# Minibinder variants against nucleoid-associated protein F4038_02990

The target is nucleoid-associated protein F4038_02990 from the Terrabacteria group.

Target sequence: MFRPARSNKTRGQGVAGAGGFSPDMLRRAQELQTQLAEAQDELKEATVEASVGGGVVSVRLGGDHKLREVTIDPDVVDPDDTEMLQDLILAAVNEAQDRLEEMQQERMSGLTDGLSLPGLQ

Starting binder: SLEEEIKEVMKLIEEGKLEDPAEVKAYMAAGEKALEEKNKMLKEHPESAELKKLVRMLYRLLARLIMRLGEVKRKKKAEEANN

Folding the sequences together gives this model.
Amino acid sequence: MFRPARSNKTRGQGVAGAGGFSPDMLRRAQELQTQLAEAQDELKEATVEASVGGGVVSVRLGGDHKLREVTIDPDVVDPDDTEMLQDLILAAVNEAQDRLEEMQQERMSGLTDGLSLPGLQ
Amino acid sequence: SLEEEIKEVMKLIEEGKLEDPAEVKAYMAAGEKALEEKNKMLKEHPESAELKKLVRMLYRLLARLIMRLGEVKRKKKAEEANN
């Protein structure tokens, strides 16, 4: 007696059941799943940049947390003052890490906001 | 003087007294403007030991300020999560 309803071909009385997922709701769920997968792949390939000291040190950091590029102006390379360069590099890398976290949070938050079922008020 | 102003701000950072992100950003903007000005003057007078010293102090100040900004932002974020 608990057999599911027949296909849409029959409009019979005697089929008692709650509605299932509509084709539109299933299509939207599949589209969202695809968008989330694409966003995750894009996050791994995305990069952020941070520059310090008016641009004398800059770094580019990837979503895989690997540095992709480091740029150092020769004007701040002094063998008698390595602490200046150390501070500039620390600042650039730390700032790039903060920016990467912000970017990833924003992209994931925007995508997950669409997980509500259609028709919720 | 600029040198004295830089030393004052560095001392505030060392003592942990810059706690407002907006105040740290204001010092960063002022330091960036000063750096641009002094670098331009250094191009005109590349032999000036005084200008070289000021420019190096400004590089270090800006590095410390951006790191301080990150510290202050993380502290504020942690305080909001606890409330």
């Amino acid at each position: 007696m608990f057999r599911p309803a027949r296909s849409n071909k029959t409009r019979g009385q005697g089929v008692a059941g709650a509605g299932g997922f509509s084709p539109d709701m299933l299509r939207r769920a599949q589209e969202l799943q695809t968008q989330l997968a694409e966003a995750q792949d894009e996050l791994k390939e995305a990069t952020v940049e941070a520059s310090v000291g008016g641009g004398v040190v800059s770094v580019r950091l990837g979503g895989d947390h690997k540095l992709r590029e480091v740029t150092i102006d020769p004007d701040v390379v002094d063998p008698d003052d390595t602490e200046m360069l150390q501070d500039l590099i620390l600042a650039a890398v730390n700032e790039a890490q903060d920016r990467l976290e912000e970017m990833q949070q924003e992209r994931m938050s925007g995508l997950t906001d669409g997980l509500s079922l259609p028709g919720l008020q | 003087s600029l040198e004295e102003e830089i030393k004052e701000v560095m001392k505030l950072i060392e003592e942990g007294k810059l706690e407002d992100p907006a105040e740290v950003k204001a010092y960063m903007a002022a330091g960036e403007k000063a750096l641009e000005e002094k670098n331009k003057m250094l191009k005109e007078h590349p032999e000036s030991a005084e200008l070289k010293k000021l420019v190096r102090m400004l590089y270090r100040l800006l590095a410390r300020l951006i790191m301080r900004l990150g510290e202050v932002k993380r502290k504020k974020k942690a305080e909001e999560a606890n409330n």

All structures and outcomes here are computed rather than measured, and real binding may differ.

## Ala67 and Lys82

With alanine in place of Met67 and lysine in place of Asn82, the design ranks about level with the starting binder, which remains the baseline. Shortening residue 67, on the binder's third helix, removes packing against target Leu90 and Ala91, apparently at little cost. Loop position 82 makes no lasting contact either way.

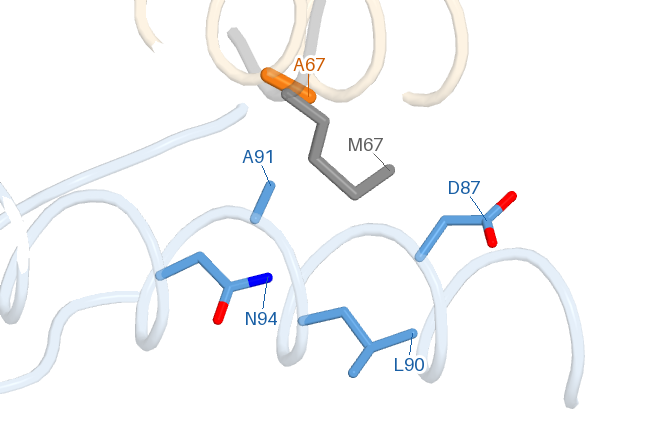
Alanine (orange) in place of Met67 (gray), with target Asp87, Leu90, Ala91 and Asn94 (blue). Only one of the repeated predictions is pictured each time, with dashes for its possible hydrogen bonds; the text goes by what most predictions agree on, which may be fewer bonds.

## Asn56, Ala59, Lys64 and Lys74

Asparagine in place of Arg56, alanine in place of Tyr59 and lysines in place of Arg64 and Arg74 are predicted to weaken binding. Tyr59 covers target Gly53, Val56, Val76, Met84 and Leu88, whereas alanine reaches only Gly53. Asn56 loses salt bridges to target Asp78 and Asp81, while both lysines preserve the bridges at their positions. Uncovering the hydrophobic patch is a plausible cause.

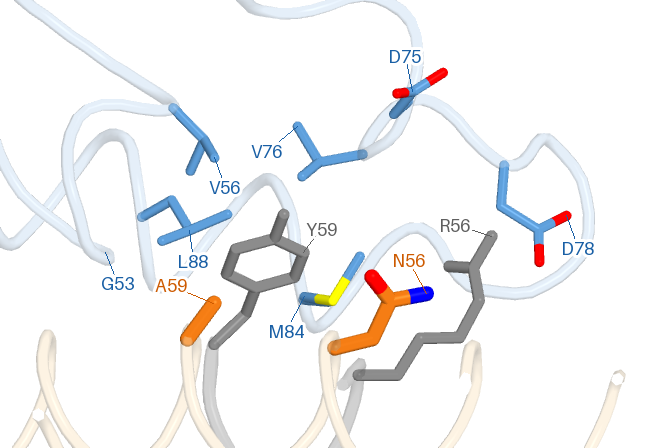
Ala59 and Asn56 replacements, with target Gly53, Asp78 and Met84.

## Val35, Tyr56, Lys60 and Phe62

Valine in place of Leu35, tyrosine in place of Arg56, lysine in place of Arg60 and phenylalanine in place of Leu62 send computed binding sharply down. The leucines only graze target Gly53, but the arginines pair with target Asp78, Asp81, Glu83 and Asp87. Disturbing those pairs may matter, although the new complex is too uncertain to tell.

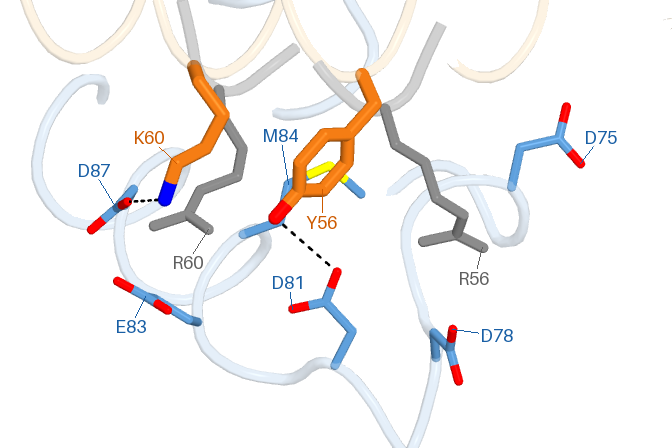
Tyr56 and Lys60 replacements, with target Asp78, Asp81 and Glu83.

## Lys39 and Arg73

Lysine in place of Asn39 and arginine in place of Lys73 are predicted to improve binding, and both enter the baseline. Neither position, in the second helix and a loop respectively, steadily touches the target before or after, so contacts do not explain the gain. Extra positive charge may suit this acidic surface.

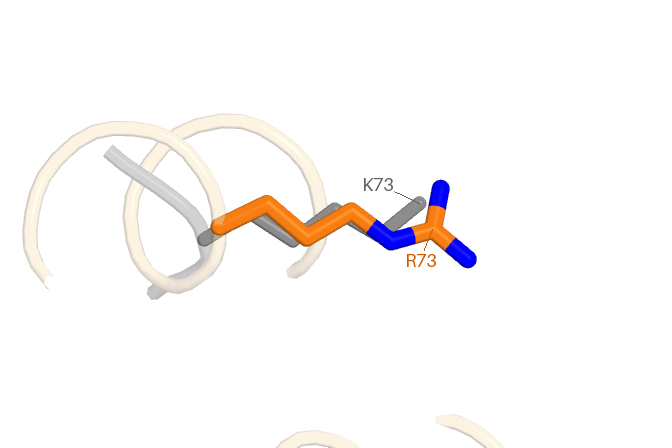
Arginine in place of Lys73, with no target residue near enough to show.

## Gln63 and Tyr64

With glutamine in place of Ala63 and tyrosine in place of Arg64, the design ranks far below the new baseline. No reliable complex emerges. Ala63, on the third helix, fits against target Asp87 and Leu88, where glutamine may lack room, and tyrosine cannot reproduce Arg64's salt bridge to that aspartate.

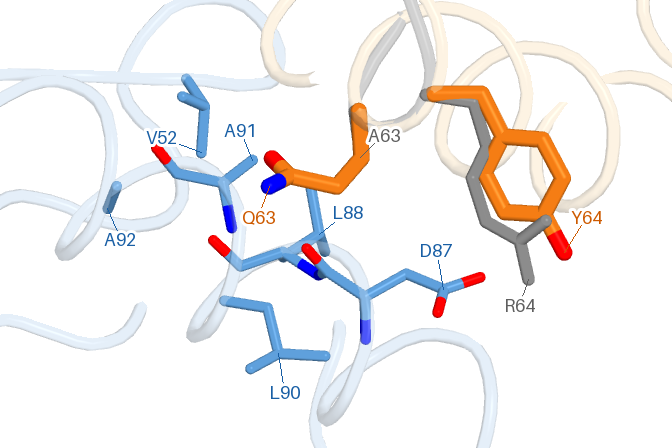
Gln63 and Tyr64 overlaid on the baseline, near target Asp87 and Leu88.

## Met59, Lys63, Ile74 and His77

Methionine in place of Tyr59, lysine in place of Ala63, isoleucine in place of Arg74 and histidine in place of Lys77 are predicted to impair binding severely. The binder's placement is uncertain. Losing the aromatic ring and crowding position 63 could contribute, as could disturbing the loop's links to target Asp98 and Gln105.

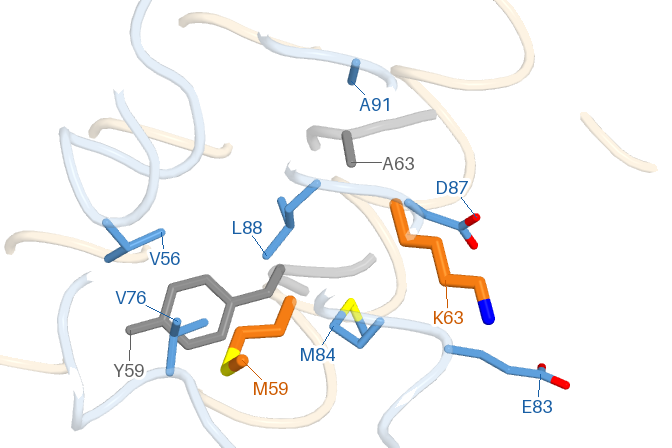
Met59 and Lys63 replacements, with target Met84, Asp87 and Leu88.

## Met56, Gly59, Leu60 and Pro74

With methionine in place of Arg56, glycine in place of Tyr59, leucine in place of Arg60 and proline in place of Arg74, computed binding falls steeply. The new contacts are unresolved, but glycine has no side chain to cover the hydrophobic patch, and nonpolar residues cannot form salt bridges with target Asp78, Glu83 or Asp98.

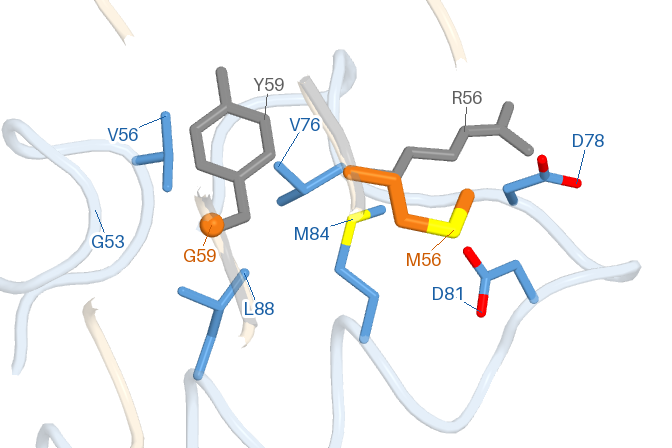
Met56 and Gly59 overlaid on the baseline, near target Val76, Asp78 and Met84.

## Gln60 and Val64

A design with glutamine in place of Arg60 and valine in place of Arg64 ranks much lower. Salt bridges to target Glu83 and Asp87 disappear, along with position 60's packing against target Met84, and the binder shifts. These arginines, one helical turn apart, probably help anchor it together.

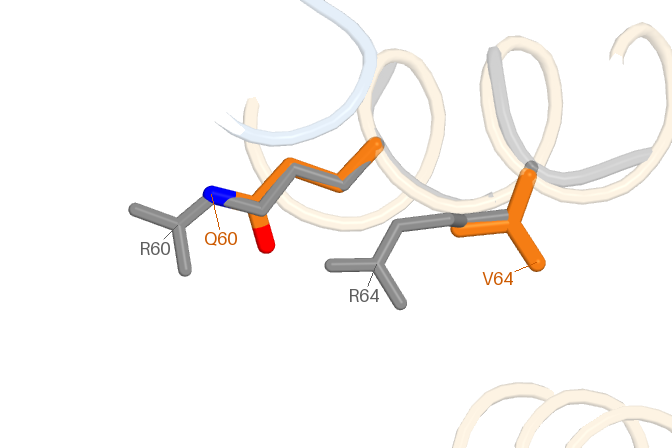
Gln60 and Val64 with the baseline binder superimposed; no target residue is within drawing range.

## Met60, Gly63, Val67 and Leu74

Methionine in place of Arg60, glycine in place of Ala63, valine in place of Met67 and leucine in place of Arg74 are predicted to weaken binding greatly. No dependable arrangement is found. Target Glu83 and Asp98 lose their charged partners, and glycine and valine may destabilize the binding helix.

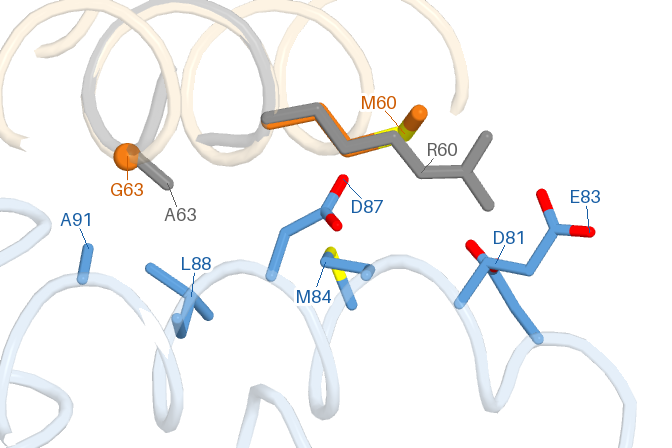
Met60 and Gly63 overlaid on the baseline, near target Glu83, Asp87 and Leu88.

## Asn63, Asn64, Tyr67 and Asn70

With asparagines in place of Ala63, Arg64 and Gly70, and tyrosine in place of Met67, the design ranks far lower. It cannot be placed reliably. Three positions facing the target grow, possibly crowding the interface, while the charge that paired with target Asp87 is removed from position 64.

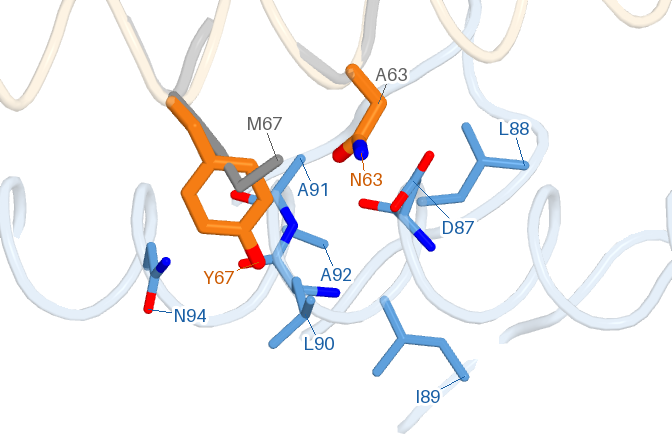
Tyr67 and Asn63 overlaid on the baseline, near target Leu88, Leu90 and Ala91.

## Tyr60 and Pro64

Tyrosine in place of Arg60 and proline in place of Arg64 bring a large drop in computed binding. The geometry is unresolved, but the partners of target Glu83 and Asp87 are again missing, and proline may also kink the helix.

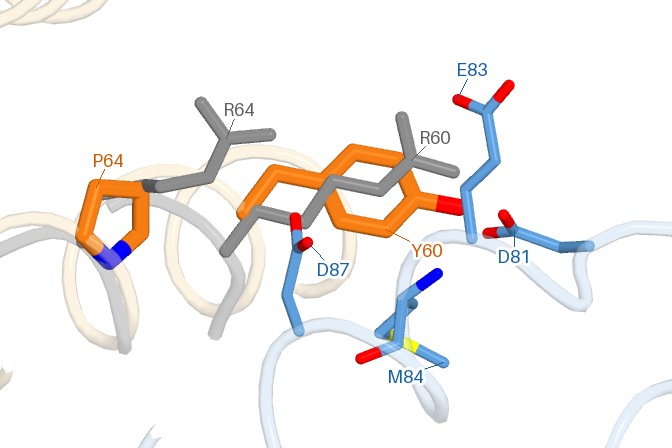
Tyr60 and Pro64 overlaid on the baseline, near target Glu83 and Asp87.

## Gly56 and Pro60

With glycine in place of Arg56 and proline in place of Arg60, the design is predicted to bind much more weakly. Both arginines lie against target Met84 and reach nearby carboxylates. Their replacements lack charge and tend to disrupt helices, perhaps explaining why no clear complex emerges.

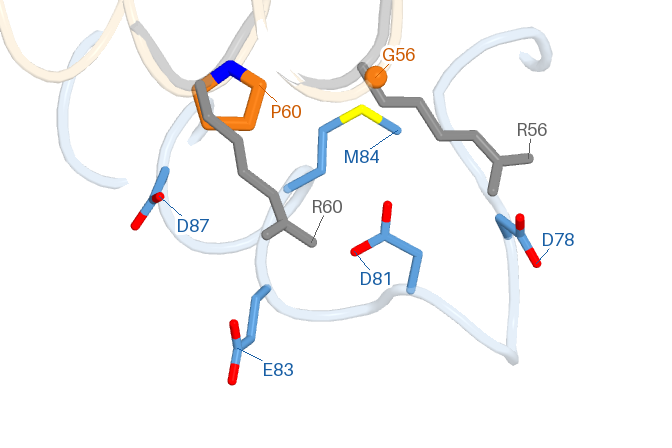
Gly56 and Pro60 overlaid on the baseline, near target Asp78, Glu83 and Met84.

## Leu59, Ala67, Ile69 and Gln77

Leucine in place of Tyr59, alanine in place of Met67, isoleucine in place of Leu69 and glutamine in place of Lys77 are predicted to impair binding greatly. On the target, Leu59 misses Val76 and Leu88, Ala67 releases Leu90 and Ala91, and Gln77 loses the hydrogen bond to Gln105. Position 69 stays out of contact, while binder Leu35 now rests against target Gly53. Since Ala67 is tolerated earlier, losing the broad tyrosine ring is a likely contributor.

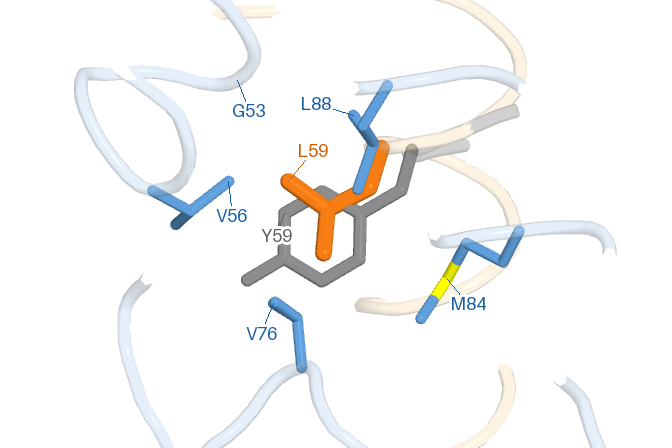
Leucine in place of Tyr59, with target Val56, Val76, Met84 and Leu88.

## Leu56, Glu60, Lys64 and Glu67

With leucine in place of Arg56, glutamates in place of Arg60 and Met67, and lysine in place of Arg64, computed binding plunges. The glutamates would probably repel target Glu83 and Asp87, though no trustworthy structure confirms this.

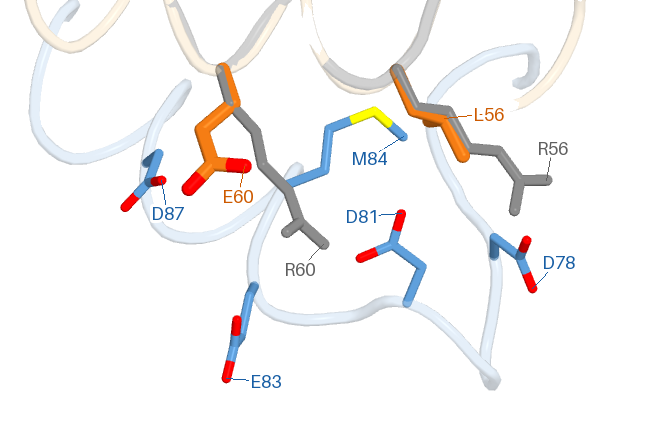
Leu56 and Glu60 overlaid on the baseline, near target Asp78, Glu83 and Asp87.

## Gln56 and Ser66

Glutamine in place of Arg56 and serine in place of Ile66 leave predicted binding about unchanged, and the baseline stands. Gln56 trades the salt bridge with target Asp78 for a hydrogen bond and still meets target Met84. Serine only brushes target Val52, Ala91 and Glu95, where isoleucine packs. Both helix positions appear tolerant.

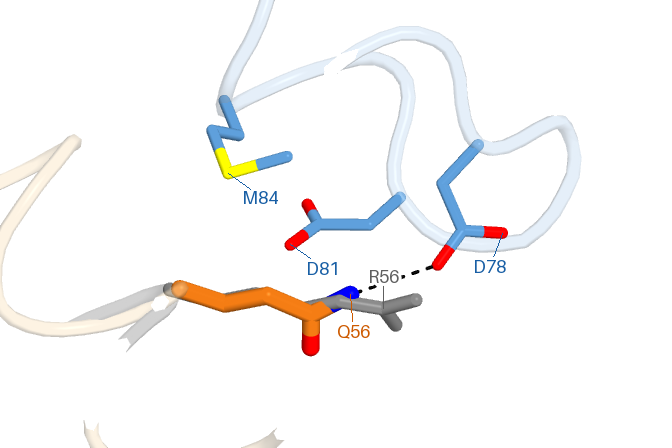
Glutamine in place of Arg56, with target Asp78, Asp81 and Met84.

## Val56, His59, Val67 and Asn74

With valines in place of Arg56 and Met67, histidine in place of Tyr59 and asparagine in place of Arg74, the design ranks much lower. Its contacts are uncertain. The smaller, more polar histidine may cover the hydrophobic patch poorly, and β-branched valines are weak helix formers.

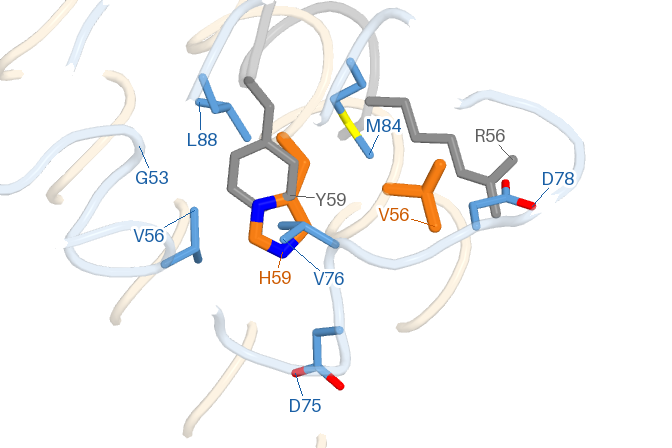
His59 and Val56 replacements, with target Val76, Asp78 and Leu88.

## Lys60 and Phe63

Lysine in place of Arg60 and phenylalanine in place of Ala63 are predicted to weaken binding severely. No convincing complex results. Phenylalanine probably cannot fit against target Asp87 and Leu88, although lysine, despite keeping the charge, may share responsibility.

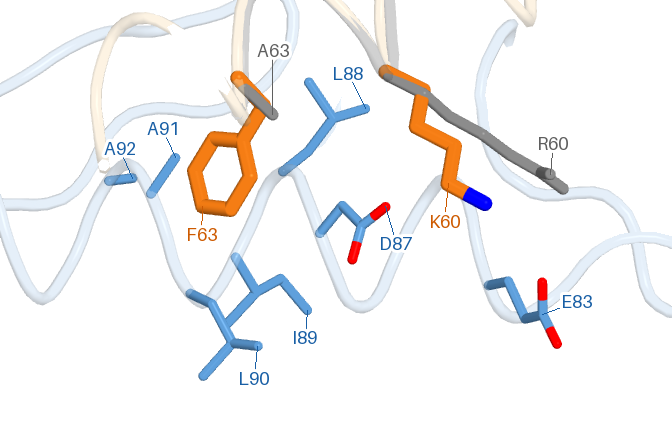
Phe63 and Lys60 overlaid on the baseline, near target Glu83, Asp87 and Leu88.

## Asn56, Leu66, Pro74 and Arg77

With asparagine in place of Arg56, leucine in place of Ile66, proline in place of Arg74 and arginine in place of Lys77, the design is predicted to bind far more tightly and becomes the baseline. Leu66 keeps the packing against target Val52, Ala91 and Glu95, and may suit the helix better. Asn56 retains target Met84 but gives up the bridge to Asp78.

In the loop, Pro74 has no lasting contact and Arg77 only skims target Gln105. Instead, binder Arg73 takes over the bridge to target Asp98, and binder Lys76 settles against Gln105. Proline may reshape the loop, but no replacement is tested alone.

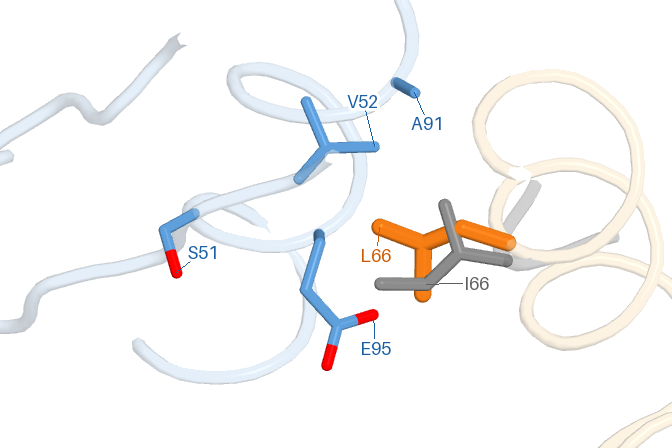
Leucine in place of Ile66, with target Ser51, Val52, Ala91 and Glu95.

## The final design

The highest-ranking design carries Lys39, Asn56, Leu66, Arg73, Pro74 and Arg77, and ranks far above the start.

Final sequence: SLEEEIKEVMKLIEEGKLEDPAEVKAYMAAGEKALEEKKKMLKEHPESAELKKLVNMLYRLLARLLMRLGEVRPKKRAEEANN

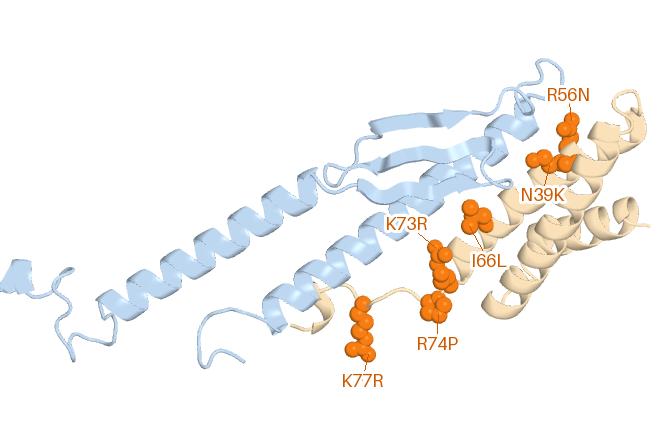
The final complex, with the target pale blue, the binder pale orange and replaced side chains as orange spheres.

The predictions favor a helix that covers the target's hydrophobic patch and offers positive charge to the surrounding acids. On the binder, that means a large aromatic Tyr59 over the patch, a small Ala63 at the close approach, and Arg60 and Arg64 facing target Glu83 and Asp87. The best design adds leucine packing at 66 and a loop arginine at 73 that pairs with target Glu95 and Asp98.

Binder position 56 accepts neutral amides, and 66 and 67 can tolerate smaller side chains. The predictions disfavor shrinking 59, enlarging 63, removing or reversing the charge at 60 and 64, and introducing proline or glycine into the binding helix. Because replacements always come in groups, each preference remains an inference.